# Tuning a nanobody against a FeoA family protein

The starting design was a 125-residue nanobody (VHH) modelled against a FeoA family protein from Crocinitomix. Every structure and binding outcome below was estimated by computation, and none has been measured.

Target sequence: MEIKLSDFKKGMKGKIIDVLENPVSTKLAEFGILPGVAFSILNRAPFKGPIFIQIDNNRIALRFKEAAFIVVE

Starting nanobody: QVQLQESGGGLVQPGGSLRLSCAASGFTVSTYIMGWFRQAPGKEREFVAASLSRYGFTNYADSVKGRFTISTDNAKNTVYLQMNSLNSGDTAVYYCAAAPDGLVRLRPNSSDLYWGQGTQVTVSS

Co-folded model of the target and the binder:
Amino acid sequence: MEIKLSDFKKGMKGKIIDVLENPVSTKLAEFGILPGVAFSILNRAPFKGPIFIQIDNNRIALRFKEAAFIVVE
Amino acid sequence: QVQLQESGGGLVQPGGSLRLSCAASGFTVSTYIMGWFRQAPGKEREFVAASLSRYGFTNYADSVKGRFTISTDNAKNTVYLQMNSLNSGDTAVYYCAAAPDGLVRLRPNSSDLYWGQGTQVTVSS
């Protein structure tokens, strides 16, 4: 069963395995959201609100739906 | 038109406190990701704090965590940065930044963010 970035809780760390086909694929790639990249969850809002992550020195805000396209471990 | 105007900078002694203000127009601060960045002389602009007040979301750089607090006053459409226990490493120009809620990278000098002009904070003994 695939685990998505949207399933991770505040403070968890992981690695991106795959990015499913989605309407913002180019922008996610530009932000460094690519297979093999490590990330951490900085904060997240309740009720499927935005998720704030860190990759290297970059802080990235994602909508829940965008995070749901990102397969992680 | 989105506009951001910082104020409240100045000279302060080590251990002192200062509150910066960022008055916003052209949007409602509660619906935007609001942030503070700073740039010390000869250094790269760096992240300080971010807020999305609609969701009660905040995040701070490790170097300021516990000392700085970002907050909003929705009636005044203004974002604040309360800075306590200031030290010489906090000397910098502080910039207010804003982006619409959504898929955003919060990085220095980003064209995806609206920026204020900056306000100088100097901590000197």

Residues are numbered sequentially along each chain, not by an antibody scheme. The binder's CDR2 lay across the target's strands, with L52 and Y55 against target P50, F57 against target N43 and F52, and N59 hydrogen-bonded to target R59. Framework residue F47 also leaned on that arginine.

In CDR3, V104 and L106 paired their backbones with target A61 and R59. L103 sat among target V24, K27, L28, F31, L62 and E66, while R105 rested on target F31, N58 and I60. Each variant was built on and compared with the baseline, the best design up to that point.

## 1. L106Y

L106Y appeared to hurt predicted binding. Like leucine, the tyrosine packed on target F52 and paired its backbone with target R59. It also packed against R59, but binder R105 lost contact with target N58. The larger ring may have crowded this stretch of CDR3.

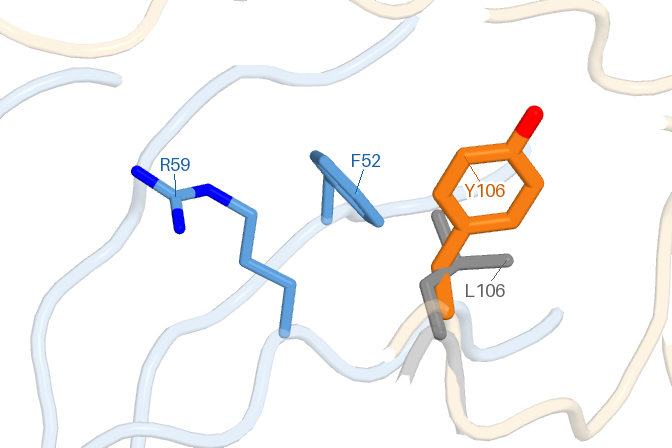
Binder L106Y beside target F52 and R59, with the old side chain gray, the new one orange and target residues blue. The close-ups each come from a single predicted structure, whose polar contacts are dashed; only those that persist from model to model count as bonds in the text.

## 2. Y55D and V104Y

In silico, Y55D with V104Y lowered affinity sharply, and the variant had no reliable docked position. Y55 had covered target A45 and P50, a nonpolar surface ill suited to aspartate. V104 had paired with the backbone of target A61, where a bulky ring might interfere. Either mutation could have been responsible.

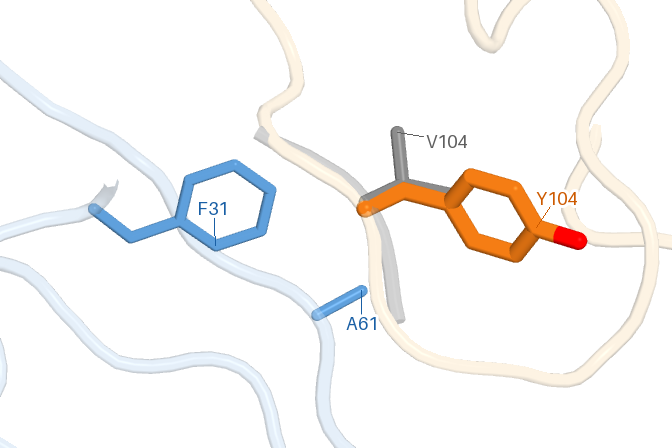
Binder V104Y with target F31 and A61.

## 3. D101Q and G102R

The predicted outcome of D101Q with G102R was a large loss of binding. Both original CDR3 residues had only grazed the target near R63, and the variant could not be placed with confidence. Removing a negative charge and adding a positive one beside that arginine may have been unfavorable.

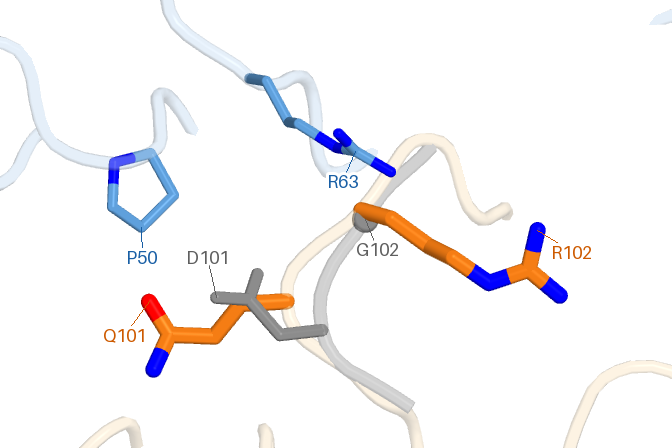
Binder G102R and D101Q with target P50 and R63.

## 4. L103I

L103I was expected to weaken the complex. Leucine had occupied the pocket around target L28, F31 and L62, whereas the isoleucine variant's placement was uncertain. Isoleucine has the same size but branches closer to the backbone, which suggests that shape mattered here.

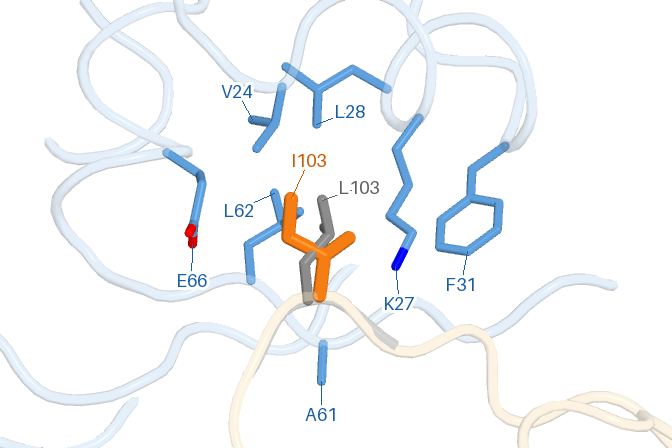
Binder L103I with target V24, K27, L28, F31, A61, L62 and E66.

## 5. L103F

Relative to the baseline, L103F raised predicted affinity, and it was carried forward. Phenylalanine kept all of leucine's partners, and its backbone gained a hydrogen bond to target K27. Binder G102 also paired its backbone with target R63, although binder L52 slipped off target P50. The flat ring probably filled the largely nonpolar pocket more completely.

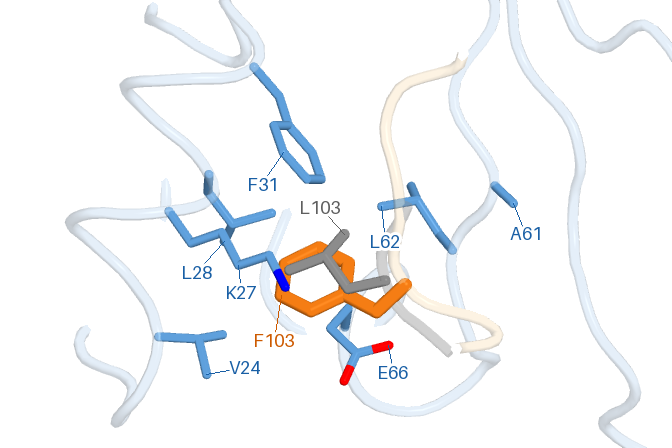
Binder L103F with target V24, K27, L28, F31, A61, L62 and E66.

## 6. F57E

F57E seemed to hurt binding badly in the model. Phenylalanine had packed on target N43, R44, A45 and P50. Glutamate hydrogen-bonded to N43 but lost P50, while nearby binder residues picked up contacts. These apparently could not make up for replacing a broad aromatic face with a charge that prefers water.

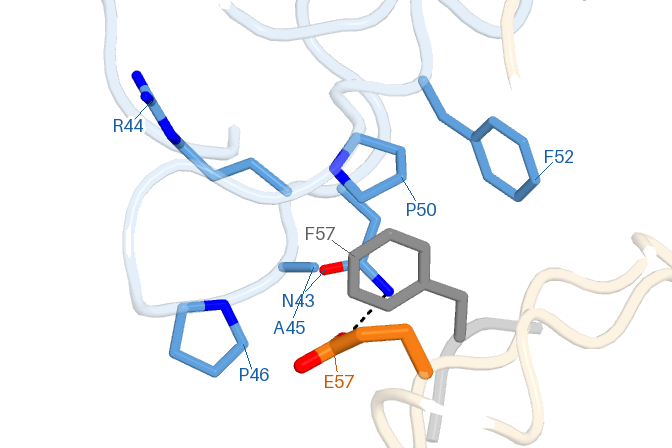
Binder F57E with target N43, R44, A45, P46, P50 and F52.

## 7. D101E and L106M

Computed affinity fell steeply with D101E and L106M. In the baseline, D101 formed a salt bridge with target R63, but the longer glutamate found no stable partner. Methionine stayed with target R59 yet lost leucine's packing on target F52. The backbone bond from binder G102 to target R63 also disappeared. The cost could not be assigned to one mutation.

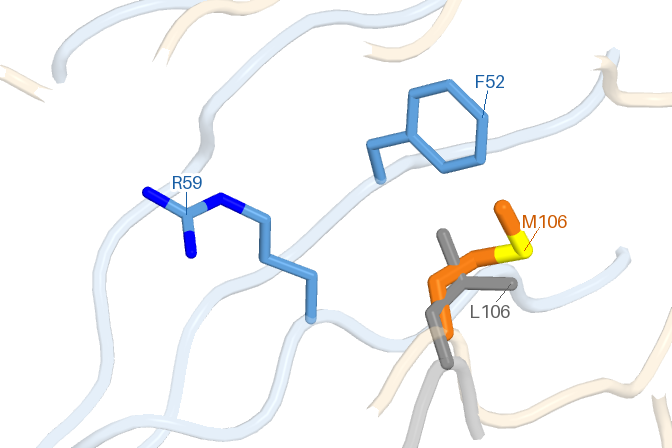
Binder L106M with target F52 and R59.

## 8. L52F and R105N

The predicted result of L52F with R105N was a gain in binding, and both entered the baseline. In CDR2, the new ring packed on target P50, which leucine had only brushed, and binder F57 gained contact with target F52. Asparagine kept arginine's packing on target F31, N58 and I60, exchanging a hydrogen bond to the backbone of target E30 for one to N58. Binder F103 lost its bond to target K27. Better coverage of proline and a compact polar side chain were both plausible benefits, but neither was tested alone.

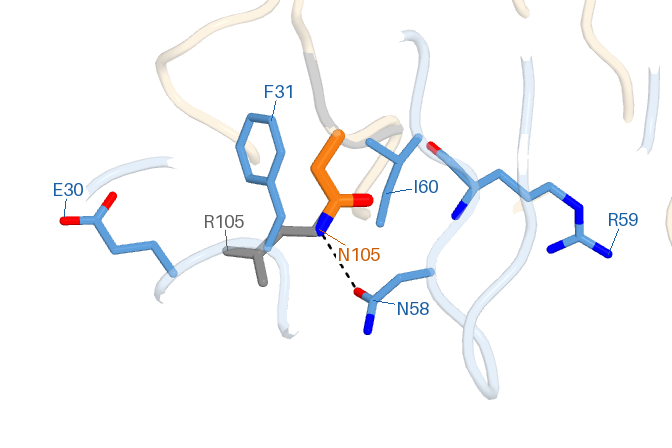
Binder R105N with target E30, F31, N58, R59 and I60.

## 9. F57Y

F57Y was expected to leave the strength of the complex about the same, and it was not kept. Tyrosine retained packing on target N43, R44 and F52 but lost A45. New hydrogen bonds from binder F103 to target K27 and binder R107 to target N58 brought no net benefit. The site seemed to accept either ring.

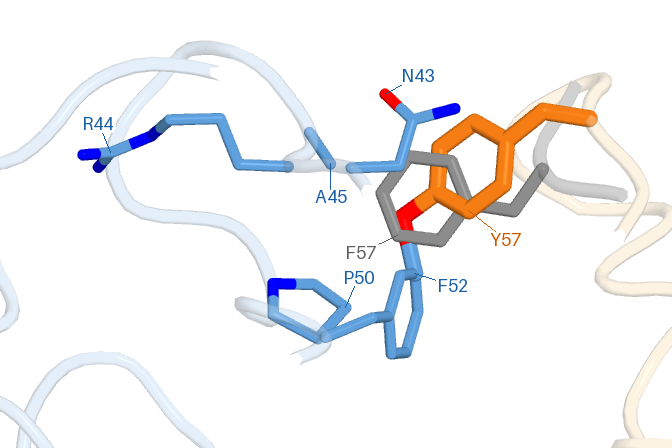
Binder F57Y with target N43, R44, A45, P50 and F52.

## 10. F103I and R107K

Against the baseline, F103I with R107K greatly lowered predicted affinity. Isoleucine lost the ring's contacts with target L28 and F31, while lysine, like arginine, merely skimmed target N58. Binder N105 gained a bond to the backbone of target R59, and binder G102 lost its bond to target R63. Given the earlier L103I result, the underfilled pocket was the likelier cause.

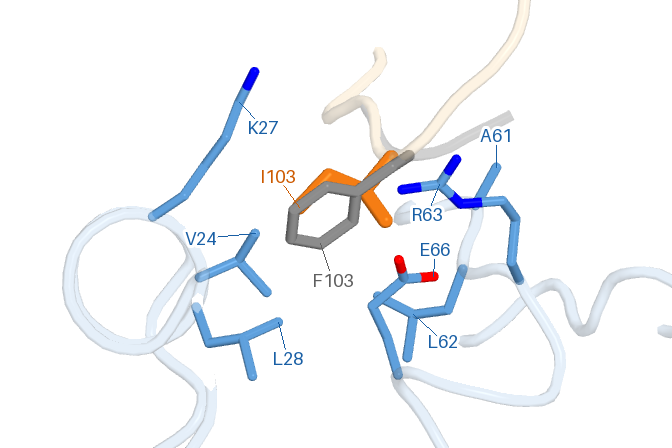
Binder F103I with target V24, K27, L28, A61, L62, R63 and E66.

## 11. N105F

N105F appeared to hurt computed binding. The ring packed on target F31, N58 and I60, as asparagine had, but could not hydrogen-bond to N58. A new backbone bond from binder Y60 to target R59 did not compensate. Despite its nonpolar neighbors, this position seemed to benefit from a polar group.

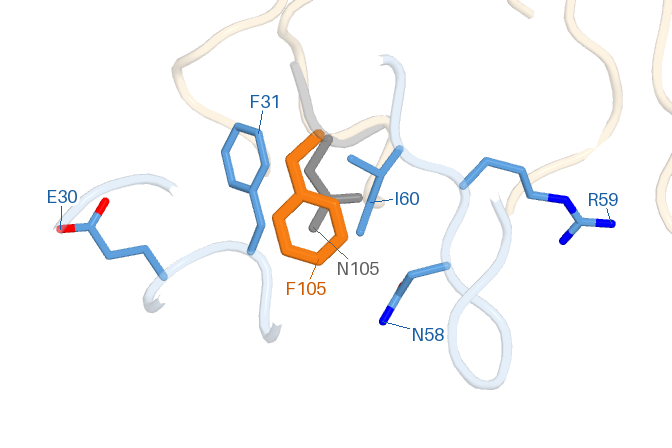
Binder N105F with target E30, F31, N58, R59 and I60.

## 12. F103W

In silico, F103W reduced affinity. Tryptophan kept all of phenylalanine's partners and reached target R63 as well, so lost contacts did not explain the result. The double ring may have been too large to sit comfortably in the pocket.

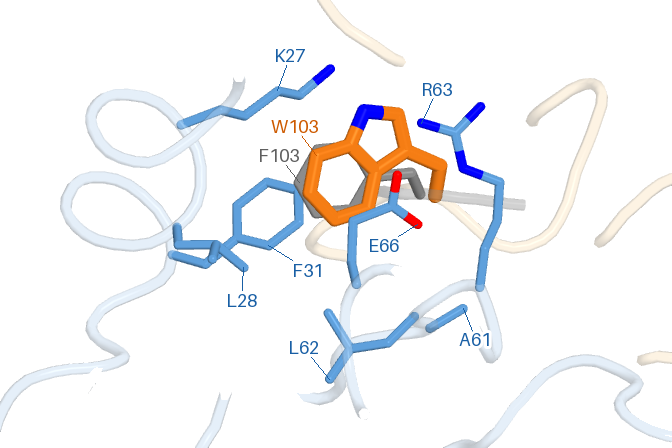
Binder F103W with target K27, L28, F31, A61, L62, R63 and E66.

## 13. G102E

The predicted outcome of G102E was a gain in binding, and this variant became the baseline. Glycine's backbone bond to target R63 disappeared, and glutamate made only glancing contact with target P50, A61, L62 and R63. The contacts therefore did not explain the gain. Longer-range attraction to R63 was one possibility, consistent with the poor showing of the variant containing G102R.

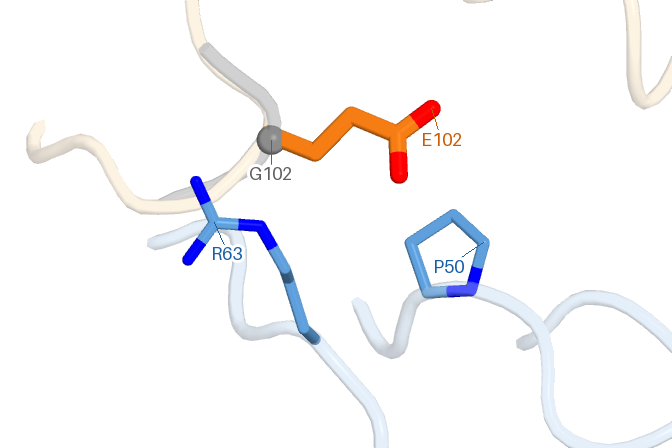
Binder G102E with target P50 and R63.

## 14. F57Y and N109D

F57Y with N109D was expected to make little difference to the complex, and neither was kept. Tyrosine added packing on target R44 and A45 and a hydrogen bond to the backbone of target P50, while binder F103 regained its bond to target K27. CDR3 position 109 had no lasting target contact with either side chain. Extra contacts again brought no predicted advantage.

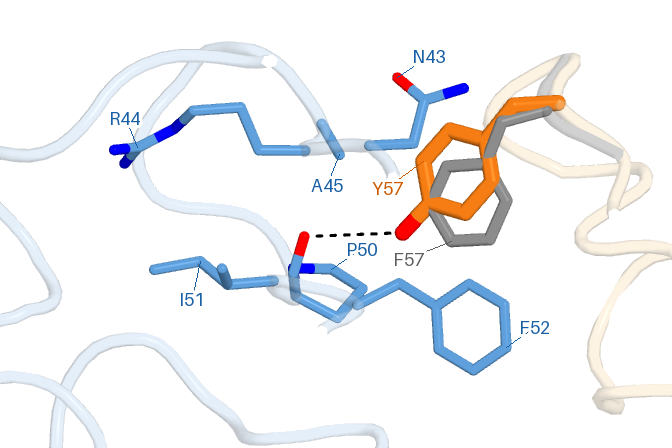
Binder F57Y with target N43, R44, A45, P50, I51 and F52.

## 15. F103V

Compared with the baseline, F103V lowered predicted affinity. Valine still touched target K27 and E66, with a backbone bond to K27, but lost V24, L28, F31 and L62. Binder D101 switched its salt bridge from target R63 to K27, and binder E102 packed on R63. The short side chain probably left the nonpolar part of the pocket empty.

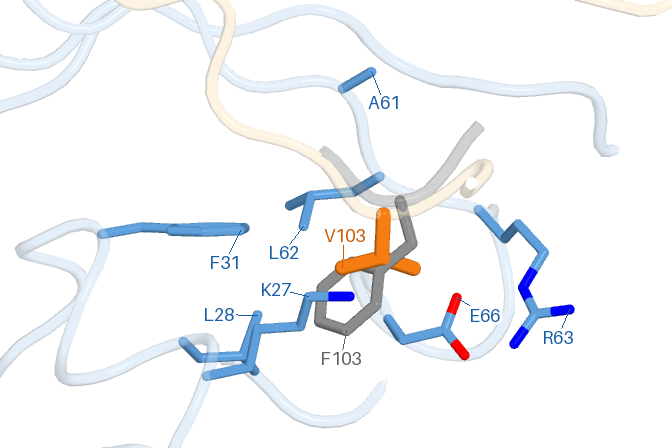
Binder F103V with target K27, L28, F31, A61, L62, R63 and E66.

## 16. F57Y and V104I

F57Y with V104I seemed to hurt modelled binding. Tyrosine kept target N43 and F52 and added R44, while isoleucine preserved the backbone pairing with target A61. These contacts offered no explanation. Because F57Y had been roughly neutral before, V104I was the likelier culprit, though it was never tested alone.

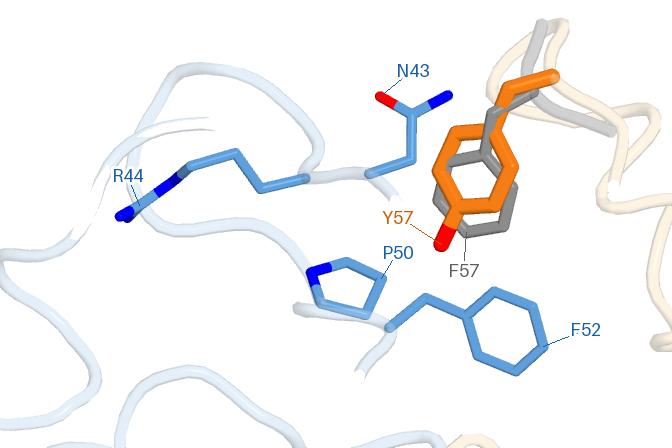
Binder F57Y with target N43, R44, P50 and F52.

## 17. N59D

In silico, N59D left affinity essentially unchanged, and it was not kept. Aspartate retained the packing on target F52 and turned the hydrogen bond with target R59 into a salt bridge. The added attraction may have been offset by the cost of drawing a charged group out of water.

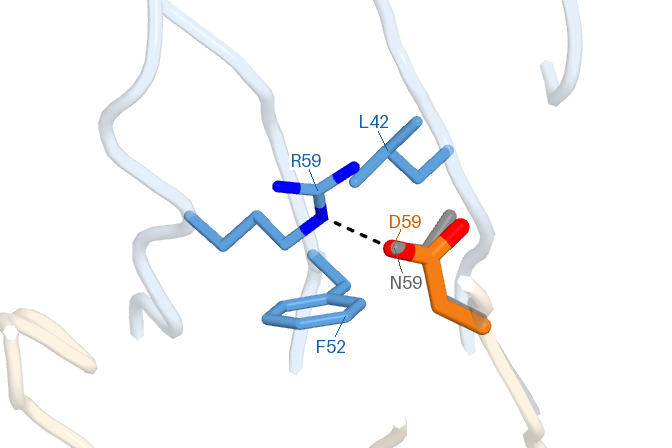
Binder N59D with target L42, F52 and R59.

## What this target wants from a binder

The best design came from variant 13 and carried L52F, G102E, L103F and R105N. Its modelled interface was confident, and its predicted binding was far better than that of the starting design.

Final nanobody: QVQLQESGGGLVQPGGSLRLSCAASGFTVSTYIMGWFRQAPGKEREFVAASFSRYGFTNYADSVKGRFTISTDNAKNTVYLQMNSLNSGDTAVYYCAAAPDEFVNLRPNSSDLYWGQGTQVTVSS

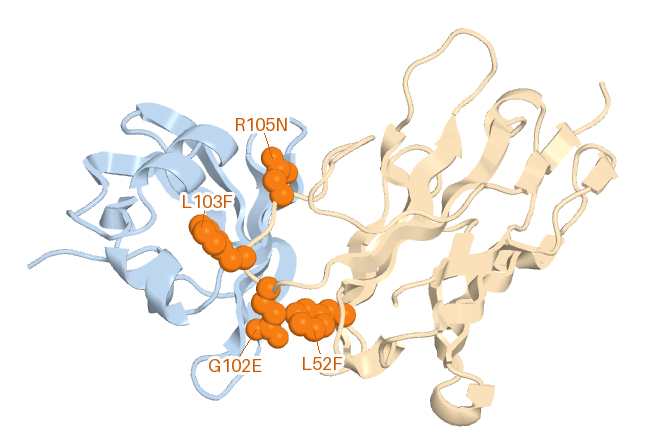
The final complex, with the target pale blue, the binder pale orange and the side chains that differ from the start shown as orange spheres.

The predictions favored phenylalanine at binder position 103, in the pocket formed by target V24, K27, L28, F31, L62 and E66. Beside it, they favored keeping V104 and L106, whose backbones paired with target A61 and R59. Between those two, a small polar asparagine at 105 both packed and hydrogen-bonded to target N58.

In CDR2, the favored design covered target P50 and A45 with the aromatic rings at 52 and 55. Position 57 accepted phenylalanine or tyrosine against target N43 and F52. Position 59 accepted asparagine or aspartate opposite target R59, which framework F47 also supported.

Acidic CDR3 residues complemented the target's positive charges. Binder D101 formed a salt bridge with target R63 and binder D112 with target K27, and glutamate was preferred to glycine at 102.

The predictions argued against isoleucine, valine or tryptophan at 103, glutamate at 57, phenylalanine at 105 and tyrosine at 106. Paired mutations also cast doubt on enlarging V104, replacing D101 or placing a positive charge near target R63. Overall, they favored side chains matched in shape and polarity to each site over those that simply made more contacts.